The binder covers a mostly helical face of the DUF2508 domain-containing protein from Caloranaerobacter. Aromatic and aliphatic side chains run along this surface, bordered by acidic groups and leading to a patch rich in lysine and arginine. The binder, a minibinder of 93 residues, lays its first two helices across it.

Target sequence: MKTLLNVNNLLVNMKDKLIHHKSNEEEFFKALKMAHFEWKEAENYFQNVTDPDLIDFAIYNMEAAKTKYIYLLKEARKKGIKASV

Starting binder sequence: MSVEEAERIMRSFPQYVRAFRLLYRAAGGDEEKRRKVKEILKEAVRVYDEKGDEAFEEFVENSELGPSVQKVVRKLEEGEDEEDIIEEARKEQ

Predicted starting complex, target first:
């Protein structure tokens, strides 16, 4: 049991080093995918909100989330990262 | 589609959504107007998700709120303060 957990930690550490050496584009791609997910969650929140006091926030949040996603798409194109939609 | 064209089209969604928010605030306590703004925006978002940016813009512009949304977007592009835009929209009701 302890040996298995130690091996998993070693493998995670080795993977992290390889990712870091290779991976500024992959970290950026993760951020882009997260921003896309957050935008779709903001849309879903807006589509389902019923409390009148929260509708203004829901609309604002949807605007902000899409703006962040557009920004990251623009940066991805500058860096030559192929974005999937 | 060019990068510049894609950026222009994608920017219209946040600008239109902001305009809907200002119209929602302008409706104030008028529950019928608040519901109308919400329901039109809900459908516009569904159109966006199903058919993309150009269909979204066409839907909004052809909707009952199209003239109001376009006016608000123009005022925002001209740098008018949001509170002034809200007050002007209230007077038009």
């Amino acid at each position: 049991m302890k040996t298995l957990l130690n091996v998993n930690n070693l493998l995670v550490n080795m993977k992290d080093k390889l990712i870091h050496h290779k991976s500024n584009e992959e970290e950026f791609f993760k951020a882009l995918k997260m921003a896309h997910f957050e935008w779709k969650e903001a849309e879903n929140y807006f589509q389902n909100v019923t409390d009148p006091d929260l509708i203004d926030f829901a609309i604002y949040n949807m605007e902000a989330a899409k703006t962040k996603y557009i920004y990251l798409l623009k940066e991805a194109r500058k860096k030559g990262i192929k974005a999937s939609v | 589609m060019s990068v510049e064209e894609a950026e222009r089209i994608m920017r219209s969604f946040p600008q239109y959504v902001r305009a809907f928010r200002l119209l929602y605030r302008a409706a104030g306590g008028d529950e019928e107007k608040r519901r109308k703004v919400k329901e039109i925006l809900k459908e516009a978002v569904r159109v966006y998700d199903e058919k993309g940016d150009e269909a979204f813009e066409e839907f909004v512009e052809n909707s009952e709120l199209g003239p109001s949304v376009q006016k608000v977007v123009r005022k925002l592009e001209e740098g008018e303060d949001e509170e002034d835009i809200i007050e002007e929209a209230r007077k038009e009701q």

All structures and binding effects here are model predictions, so experiments might show something different. Each variant is made from the best design so far, called the template, and compared with it. Substitutions are always in the binder, and the residues they contact belong to the target.

## Variant 1: K38E/D49S

On binder helix 2, K38 rests against target I55 and hydrogen bonds to the backbone of V49, while D49 forms a salt bridge with target K40 and lies near E43. Against the target, the K38E/D49S form is predicted to perform far worse than the template.

E38 keeps only the I55 contact, and S49 trades the salt bridge for a hydrogen bond to E43. Losing that charge pair may be costly, as may bringing a glutamate toward an acidic part of the target.

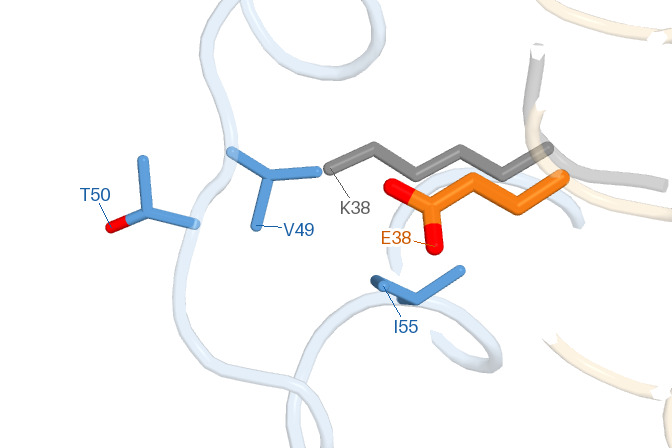
K38E beside target V49, T50 and I55, with the old side chain in gray, the new one in orange and target residues in blue. Dashes in these pictures mark polar contacts in a single prediction; a bond that most other predictions lack is treated as absent in the text.

## Variant 2: F13T/K42Y

F13, on helix 1, lies against target M62 and K66. K42, on helix 2, contacts target F46 and Q47 and shares backbone hydrogen bonds with the latter. The F13T/K42Y mutant is expected to bind far less avidly than the template.

No reliable bound arrangement emerges, so the new contacts are unknown. Threonine is plausibly too small to replace the ring, and tyrosine cannot mimic lysine's flexible, charged tip.

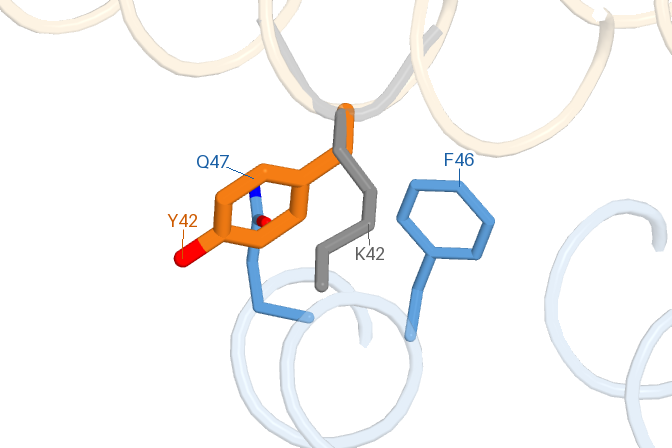
K42Y with target F46 and Q47, the variant overlaid on the earlier design's pose.

## Variant 3: A6L/R21N

Both positions are on helix 1. A6 has no lasting target contact, whereas R21 stretches over target I59 and Y60 and pairs with E63. For the A6L/R21N variant, predicted affinity declines sharply.

The binder can no longer be placed with confidence. R21N is the likelier cause, since a short, neutral asparagine offers neither arginine's reach nor its charge.

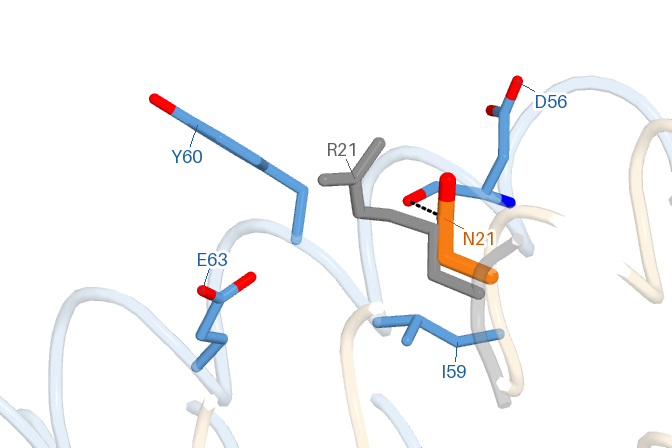
R21N with target D56, I59, Y60 and E63.

## Variant 4: Y24F/R34V/K42Q/D49L

Y24 on helix 1 covers target I55, D56 and I59. Along helix 2, R34 grazes target P52, K42 holds F46 and Q47, and D49 pairs with K40. Owing to Y24F/R34V/K42Q/D49L, the modelled complex weakens greatly.

Its geometry is too uncertain to read. Helix 2 loses three charged side chains, which may strip away the polar contacts that align it, but no single substitution can be blamed.

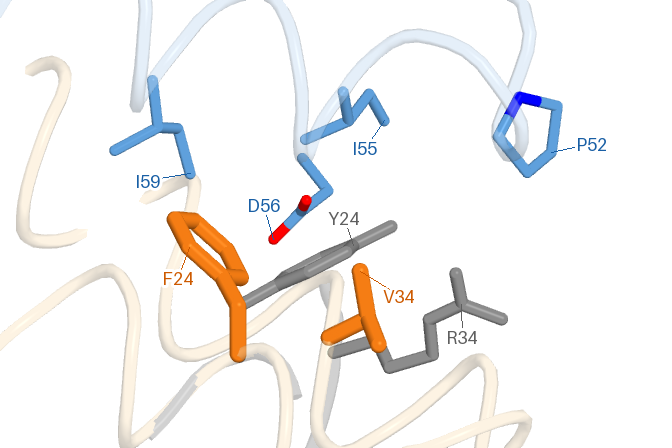
Y24F and R34V with target P52, I55, D56 and I59, the variant overlaid on the earlier design's pose.

## Variant 5: M10G/R46K

M10 on helix 1 only brushes target I70 and R77, and R46 on helix 2 is similarly marginal at Q47. Given M10G/R46K, predicted binding to the target rises, and this variant becomes the template.

G10 and K46 remain at the fringe of I70 and Q47, respectively, so the contacts do not explain the gain. Removing a bulky methionine might let helix 1 settle more comfortably.

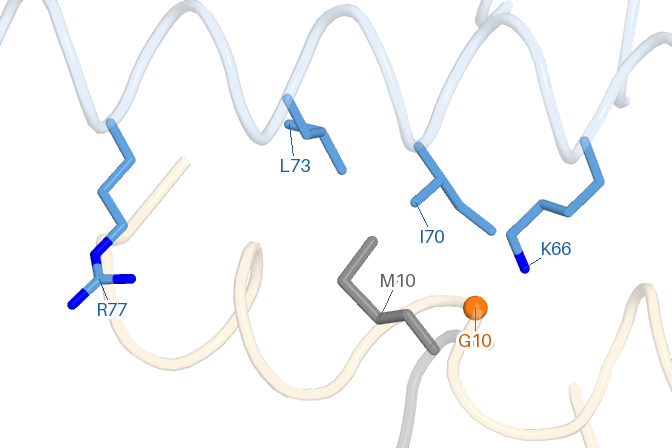
M10G with target K66, I70, L73 and R77.

## Variant 6: M1F/L41R/K42Q/D49K

M1, at the binder's tip, touches target L73. On helix 2, L41 sits among target F46, I59 and M62, while K42 engages F46 and Q47 and D49 pairs with K40. It would seem that M1F/L41R/K42Q/D49K leaves predicted affinity far lower.

The model finds no convincing pose. Arginine at 41 would push a charge into a hydrophobic patch, and lysine at 49 would face another lysine; either could be disruptive.

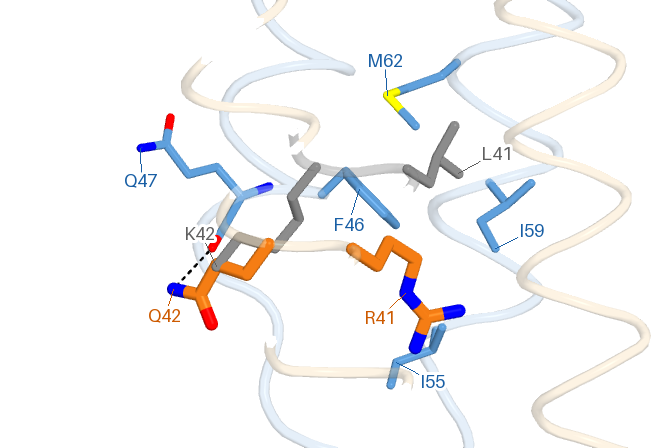
L41R and K42Q with target F46, Q47, I55, I59 and M62.

## Variant 7: E7I/F13W/P14V/D30N

E7 on helix 1 and D30 in a loop have no steady partners. In this template, F13 leans on target K66, and P14 on K66 and I70. Against the target, the E7I/F13W/P14V/D30N form is predicted to perform better than the template, and replaces it.

I7 now meets target L73, K74 and R77, W13 spans W39, M62 and K66, and V14 keeps K66, while N30 stays free. Binder E4 gains contact with R77, although binder V17 leaves M62 and E63 and binder R21 leaves D56. Broader hydrophobic coverage probably helps, and removing proline may regularize the helix.

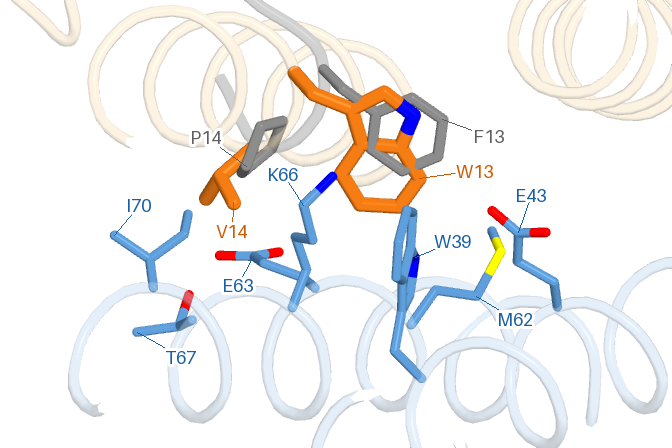
F13W and P14V with target W39, E43, M62, E63, K66, T67 and I70, the old binder overlaid on the new pose.

## Variant 8: K38A/Y48F

On helix 2, K38 now simply rests on target I55 and Y48 on W39, both without their starting hydrogen bonds. The K38A/Y48F mutant should, by prediction, bind more avidly than the template, and it is carried forward.

A38 and F48 keep the same partners. Elsewhere, binder R25 and R34 form salt bridges with target D56 and D53, and binder K42 bonds to the backbone of V49. Trimming unused polar groups may preserve packing while letting neighbours find better positions.

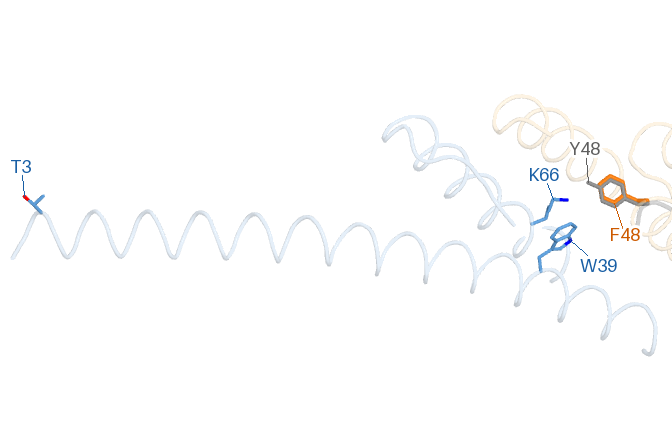
Y48F with target T3, W39 and K66.

## Variant 9: I7Y/R18Q

On helix 1, I7 nestles against target L73, K74 and R77, and R18 forms a salt bridge with E63. For the I7Y/R18Q variant, computed affinity declines.

Y7 shifts to target I70 and K74, and Q18 touches E63 without pairing charges. The ring may fit this site less well than isoleucine does; the lost salt bridge could also contribute, but the effects cannot be separated.

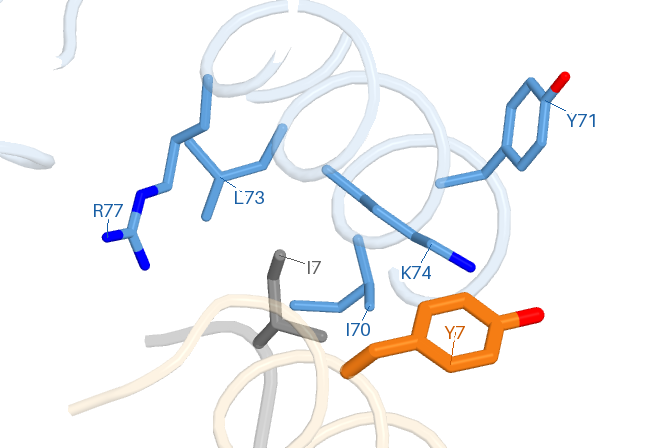
I7Y with target I70, Y71, L73, K74 and R77.

## Variant 10: R21K/F48L

R21 lies across target I59 and Y60 and pairs with E63, while F48 sits against W39. Owing to R21K/F48L, the predicted complex weakens markedly.

K21 retains those contacts, but L48 only skims W39 and E43, and binder K46 loses Q47. This points toward lost aromatic packing at position 48, although lysine may also be an imperfect stand-in for arginine.

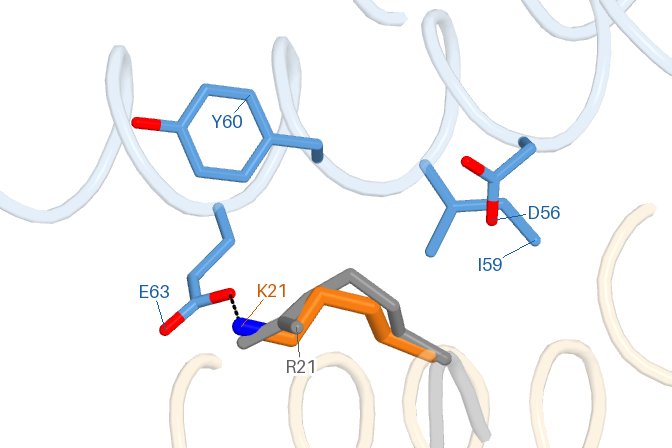
R21K with target D56, I59, Y60 and E63.

## Variant 11: V3Y/A38V

V3, early in helix 1, touches target R77, and A38 touches I55. Given V3Y/A38V, modelled binding stays about level, and the template is kept.

Y3 reaches target L73, A76, R77 and V85 and bonds to the backbones of I81 and A83, while V38 adds F46. However, binder R25 and R34 lose their salt bridges and Y24 slips off target I59. The gains and losses may cancel.

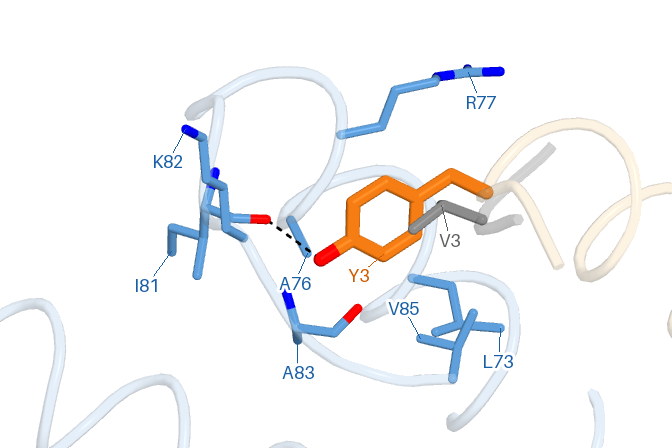
V3Y with target L73, A76, R77, I81, K82, A83 and V85.

## Variant 12: R11Y/V45A

R11 on helix 1 sits near the like charge of target K74, and V45 on helix 2 contacts E43 and M62. It would seem that R11Y/V45A leaves predicted affinity roughly where it was, so neither is adopted.

Y11 lies against I70 and hydrogen bonds to K74, whereas A45 scarcely reaches E43 and Q47. Relief of repulsion on one helix may be offset by thinner packing on the other.

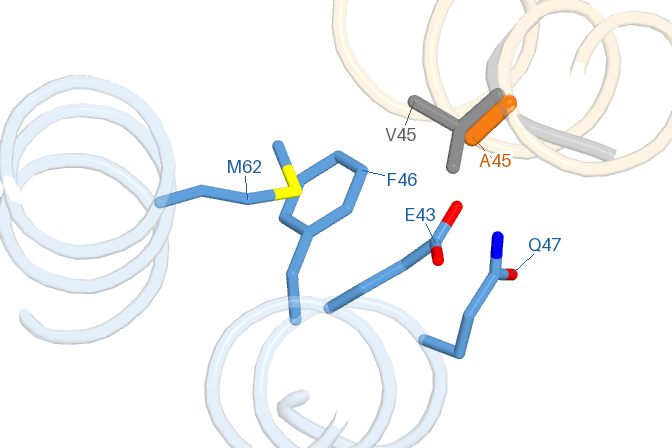
V45A with target E43, F46, Q47 and M62.

## Variant 13: R34K/K42R

R34 contacts target P52, bonds to its backbone and pairs with D53. K42 lies along target F46 and Q47 and bonds to the backbone of V49. The R34K/K42R form is predicted to perform on a par with the template, which stays.

K34 has no steady partner, while R42 keeps lysine's contacts and adds a bond to the F46 backbone. A few packing contacts elsewhere lapse. Arginine appears to suit position 42, and the contacts of R34 seem dispensable or compensated.

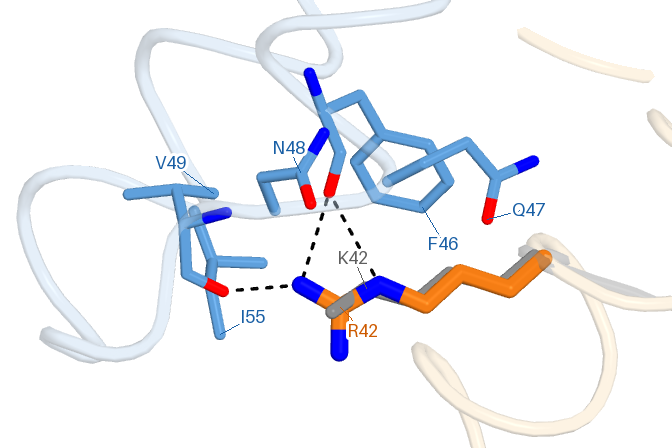
K42R with target F46, Q47, N48, V49 and I55.

## Variant 14: R18Y/Y24W

R18 pairs with target E63, and Y24 covers I55, D56 and I59 while bonding to the backbone of P52. The R18Y/Y24W mutant is expected to bind much as the template does, and is set aside.

Y18 still touches E63, and W24 covers P52, I55 and D56. The salt bridges from binder positions 18 and 34 disappear, but binder V17 and R21 gain packing against target E63, which may make up the difference.

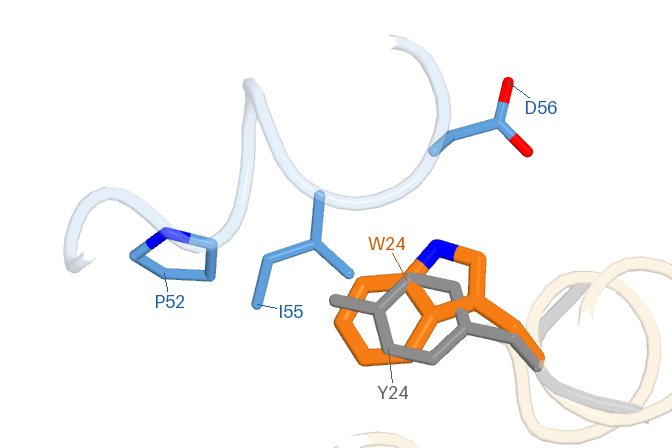
Y24W with target P52, I55 and D56, the old binder overlaid on the new pose.

## Variant 15: E4S/E31Y

E4 on helix 1 forms a salt bridge with target R77, and E31 on helix 2 hardly reaches P52. For the E4S/E31Y variant, predicted affinity holds steady, leaving the template unchanged.

S4 hydrogen bonds to R77, and Y31 finds no lasting contact. At the rim of an interface, where water screens charges, a neutral hydrogen bond may serve about as well as an ion pair.

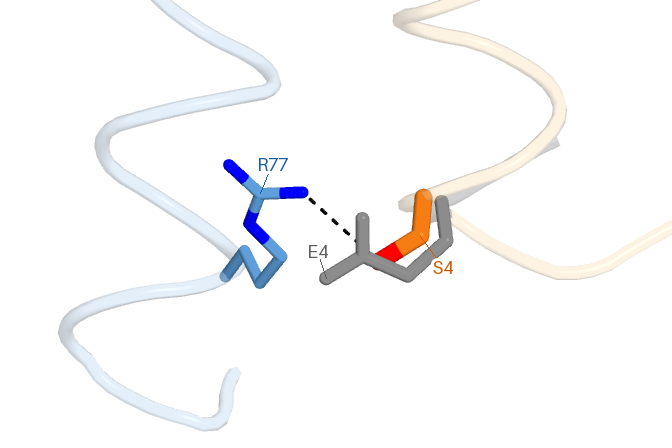
E4S with target R77.

## Variant 16: G10A/K42Y

G10 lies just within reach of target K66 and I70. K42 contacts F46 and Q47, with hydrogen bonds to Q47 and the V49 backbone. Owing to G10A/K42Y, the computed complex weakens severely.

A10 and binder R11 now press on target I70. Y42 still touches F46 and Q47, but the hydrogen bonds are gone. Their loss is a plausible cause, since variant 2 also carries K42Y, though crowding at position 10 remains possible.

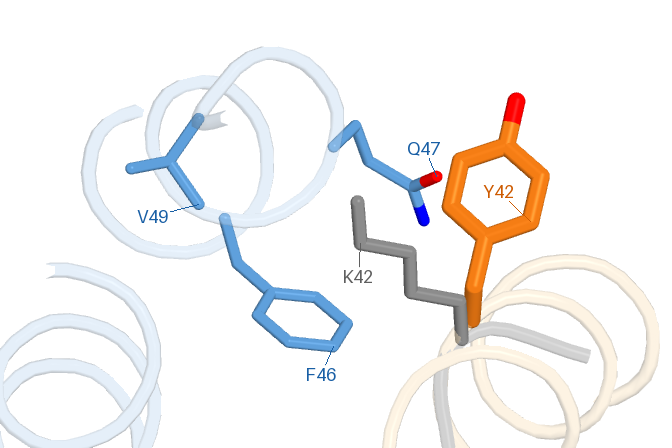
K42Y with target F46, Q47 and V49.

## Variant 17: R25A/A38M/L41Y/D49K

R25 on helix 1 pairs with target D56, and D49 with K40. A38 rests on target I55, and L41 on F46 and I59. Given R25A/A38M/L41Y/D49K, predicted binding drops steeply.

No trustworthy pose remains. The substitutions remove the binder's half of both salt bridges and add bulk where the helices meet closely, so charge and shape may both be at fault.

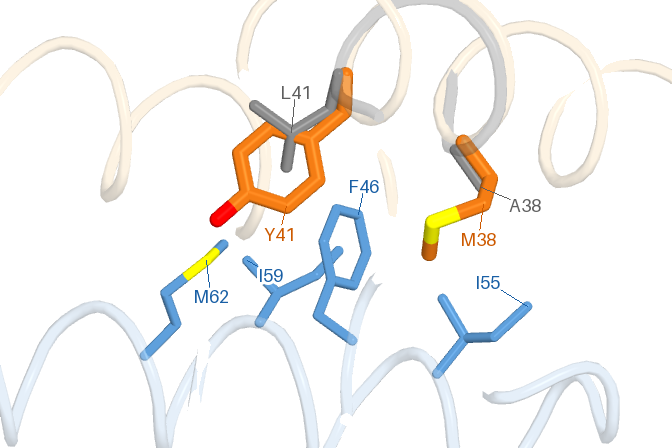
L41Y and A38M with target F46, I55, I59 and M62, the variant overlaid on the earlier design's pose.

## Variant 18: Y24L/E31D

Y24 spans target I55, D56 and I59 and bonds to the backbone of P52, a residue that E31 merely grazes. It would seem that Y24L/E31D leaves computed affinity about where it was, and the template stands.

L24 keeps I55 and D56, and D31 makes no steady contact. Binder R34 switches from target D53 to D56, which binder R25 releases. This acidic patch seems to accept alternative partners, and position 24 apparently needs no ring.

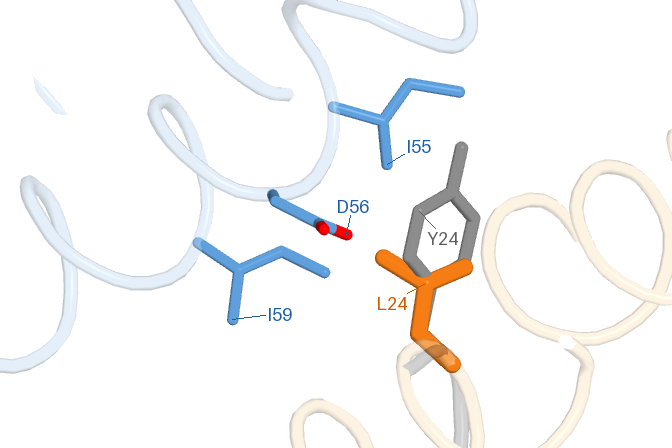
Y24L with target I55, D56 and I59, the old binder overlaid on the new pose.

## Variant 19: E4A/W13M/Y24Q/R34E

E4 pairs with target R77, and W13 bridges W39, M62 and K66. Y24 covers the patch around target I55, and R34 holds P52 and D53. Against the target, the E4A/W13M/Y24Q/R34E form is predicted to perform far worse than the template.

Its placement is unresolved. Losing two aromatic side chains probably erodes packing, and glutamate at 34 would face the negative charge of target D53.

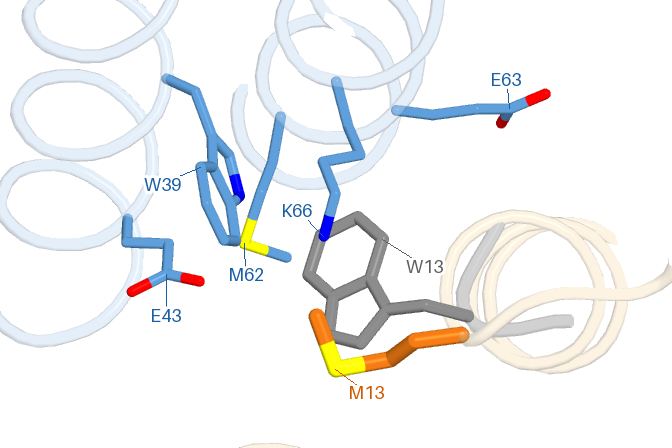
W13M with target W39, E43, M62, E63 and K66, the variant overlaid on the earlier design's pose.

## What the predictions favor

The best design is variant 8, which carries E7I/M10G/F13W/P14V/D30N/K38A/R46K/Y48F. It is predicted to bind far better than the starting design, with a confidently modelled interface.

Final binder sequence: MSVEEAIRIGRSWVQYVRAFRLLYRAAGGNEEKRRKVAEILKEAVKVFDEKGDEAFEEFVENSELGPSVQKVVRKLEEGEDEEDIIEEARKEQ

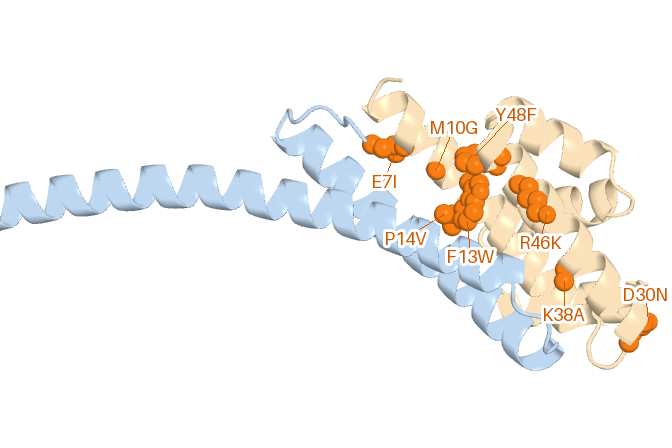
The final complex, with the target in pale blue, the binder in pale orange and side chains that differ from the start as orange spheres.

Because every variant combines substitutions, preferences at single positions are inferences. On binder helix 1, the predictions favor isoleucine at 7 against target L73, K74 and R77, glycine at 10, tryptophan at 13 across W39, M62 and K66, and valine at 14. Arginine at 21 both covers target I59 and Y60 and pairs with E63. Position 24 accepts tyrosine, tryptophan or leucine over target I55.

On helix 2, they favor alanine or valine at 38, leucine at 41 against target F46 and I59, and phenylalanine at 48 against W39. Lysine or arginine at 42 supplies hydrogen bonds to the target backbone, and aspartate at 49 pairs with target K40.

Binder positions 3, 4, 11 and 31 appear more forgiving, though extra contacts at the rim bring no clear predicted gain. The changes to avoid are those found in the poorest variants: charge or extra bulk at 41, tyrosine or glutamine at 42, loss of the rings at 13 or 48, replacement of R21 or D49, and acidic side chains at 34 or 38, near the target's own acidic patch.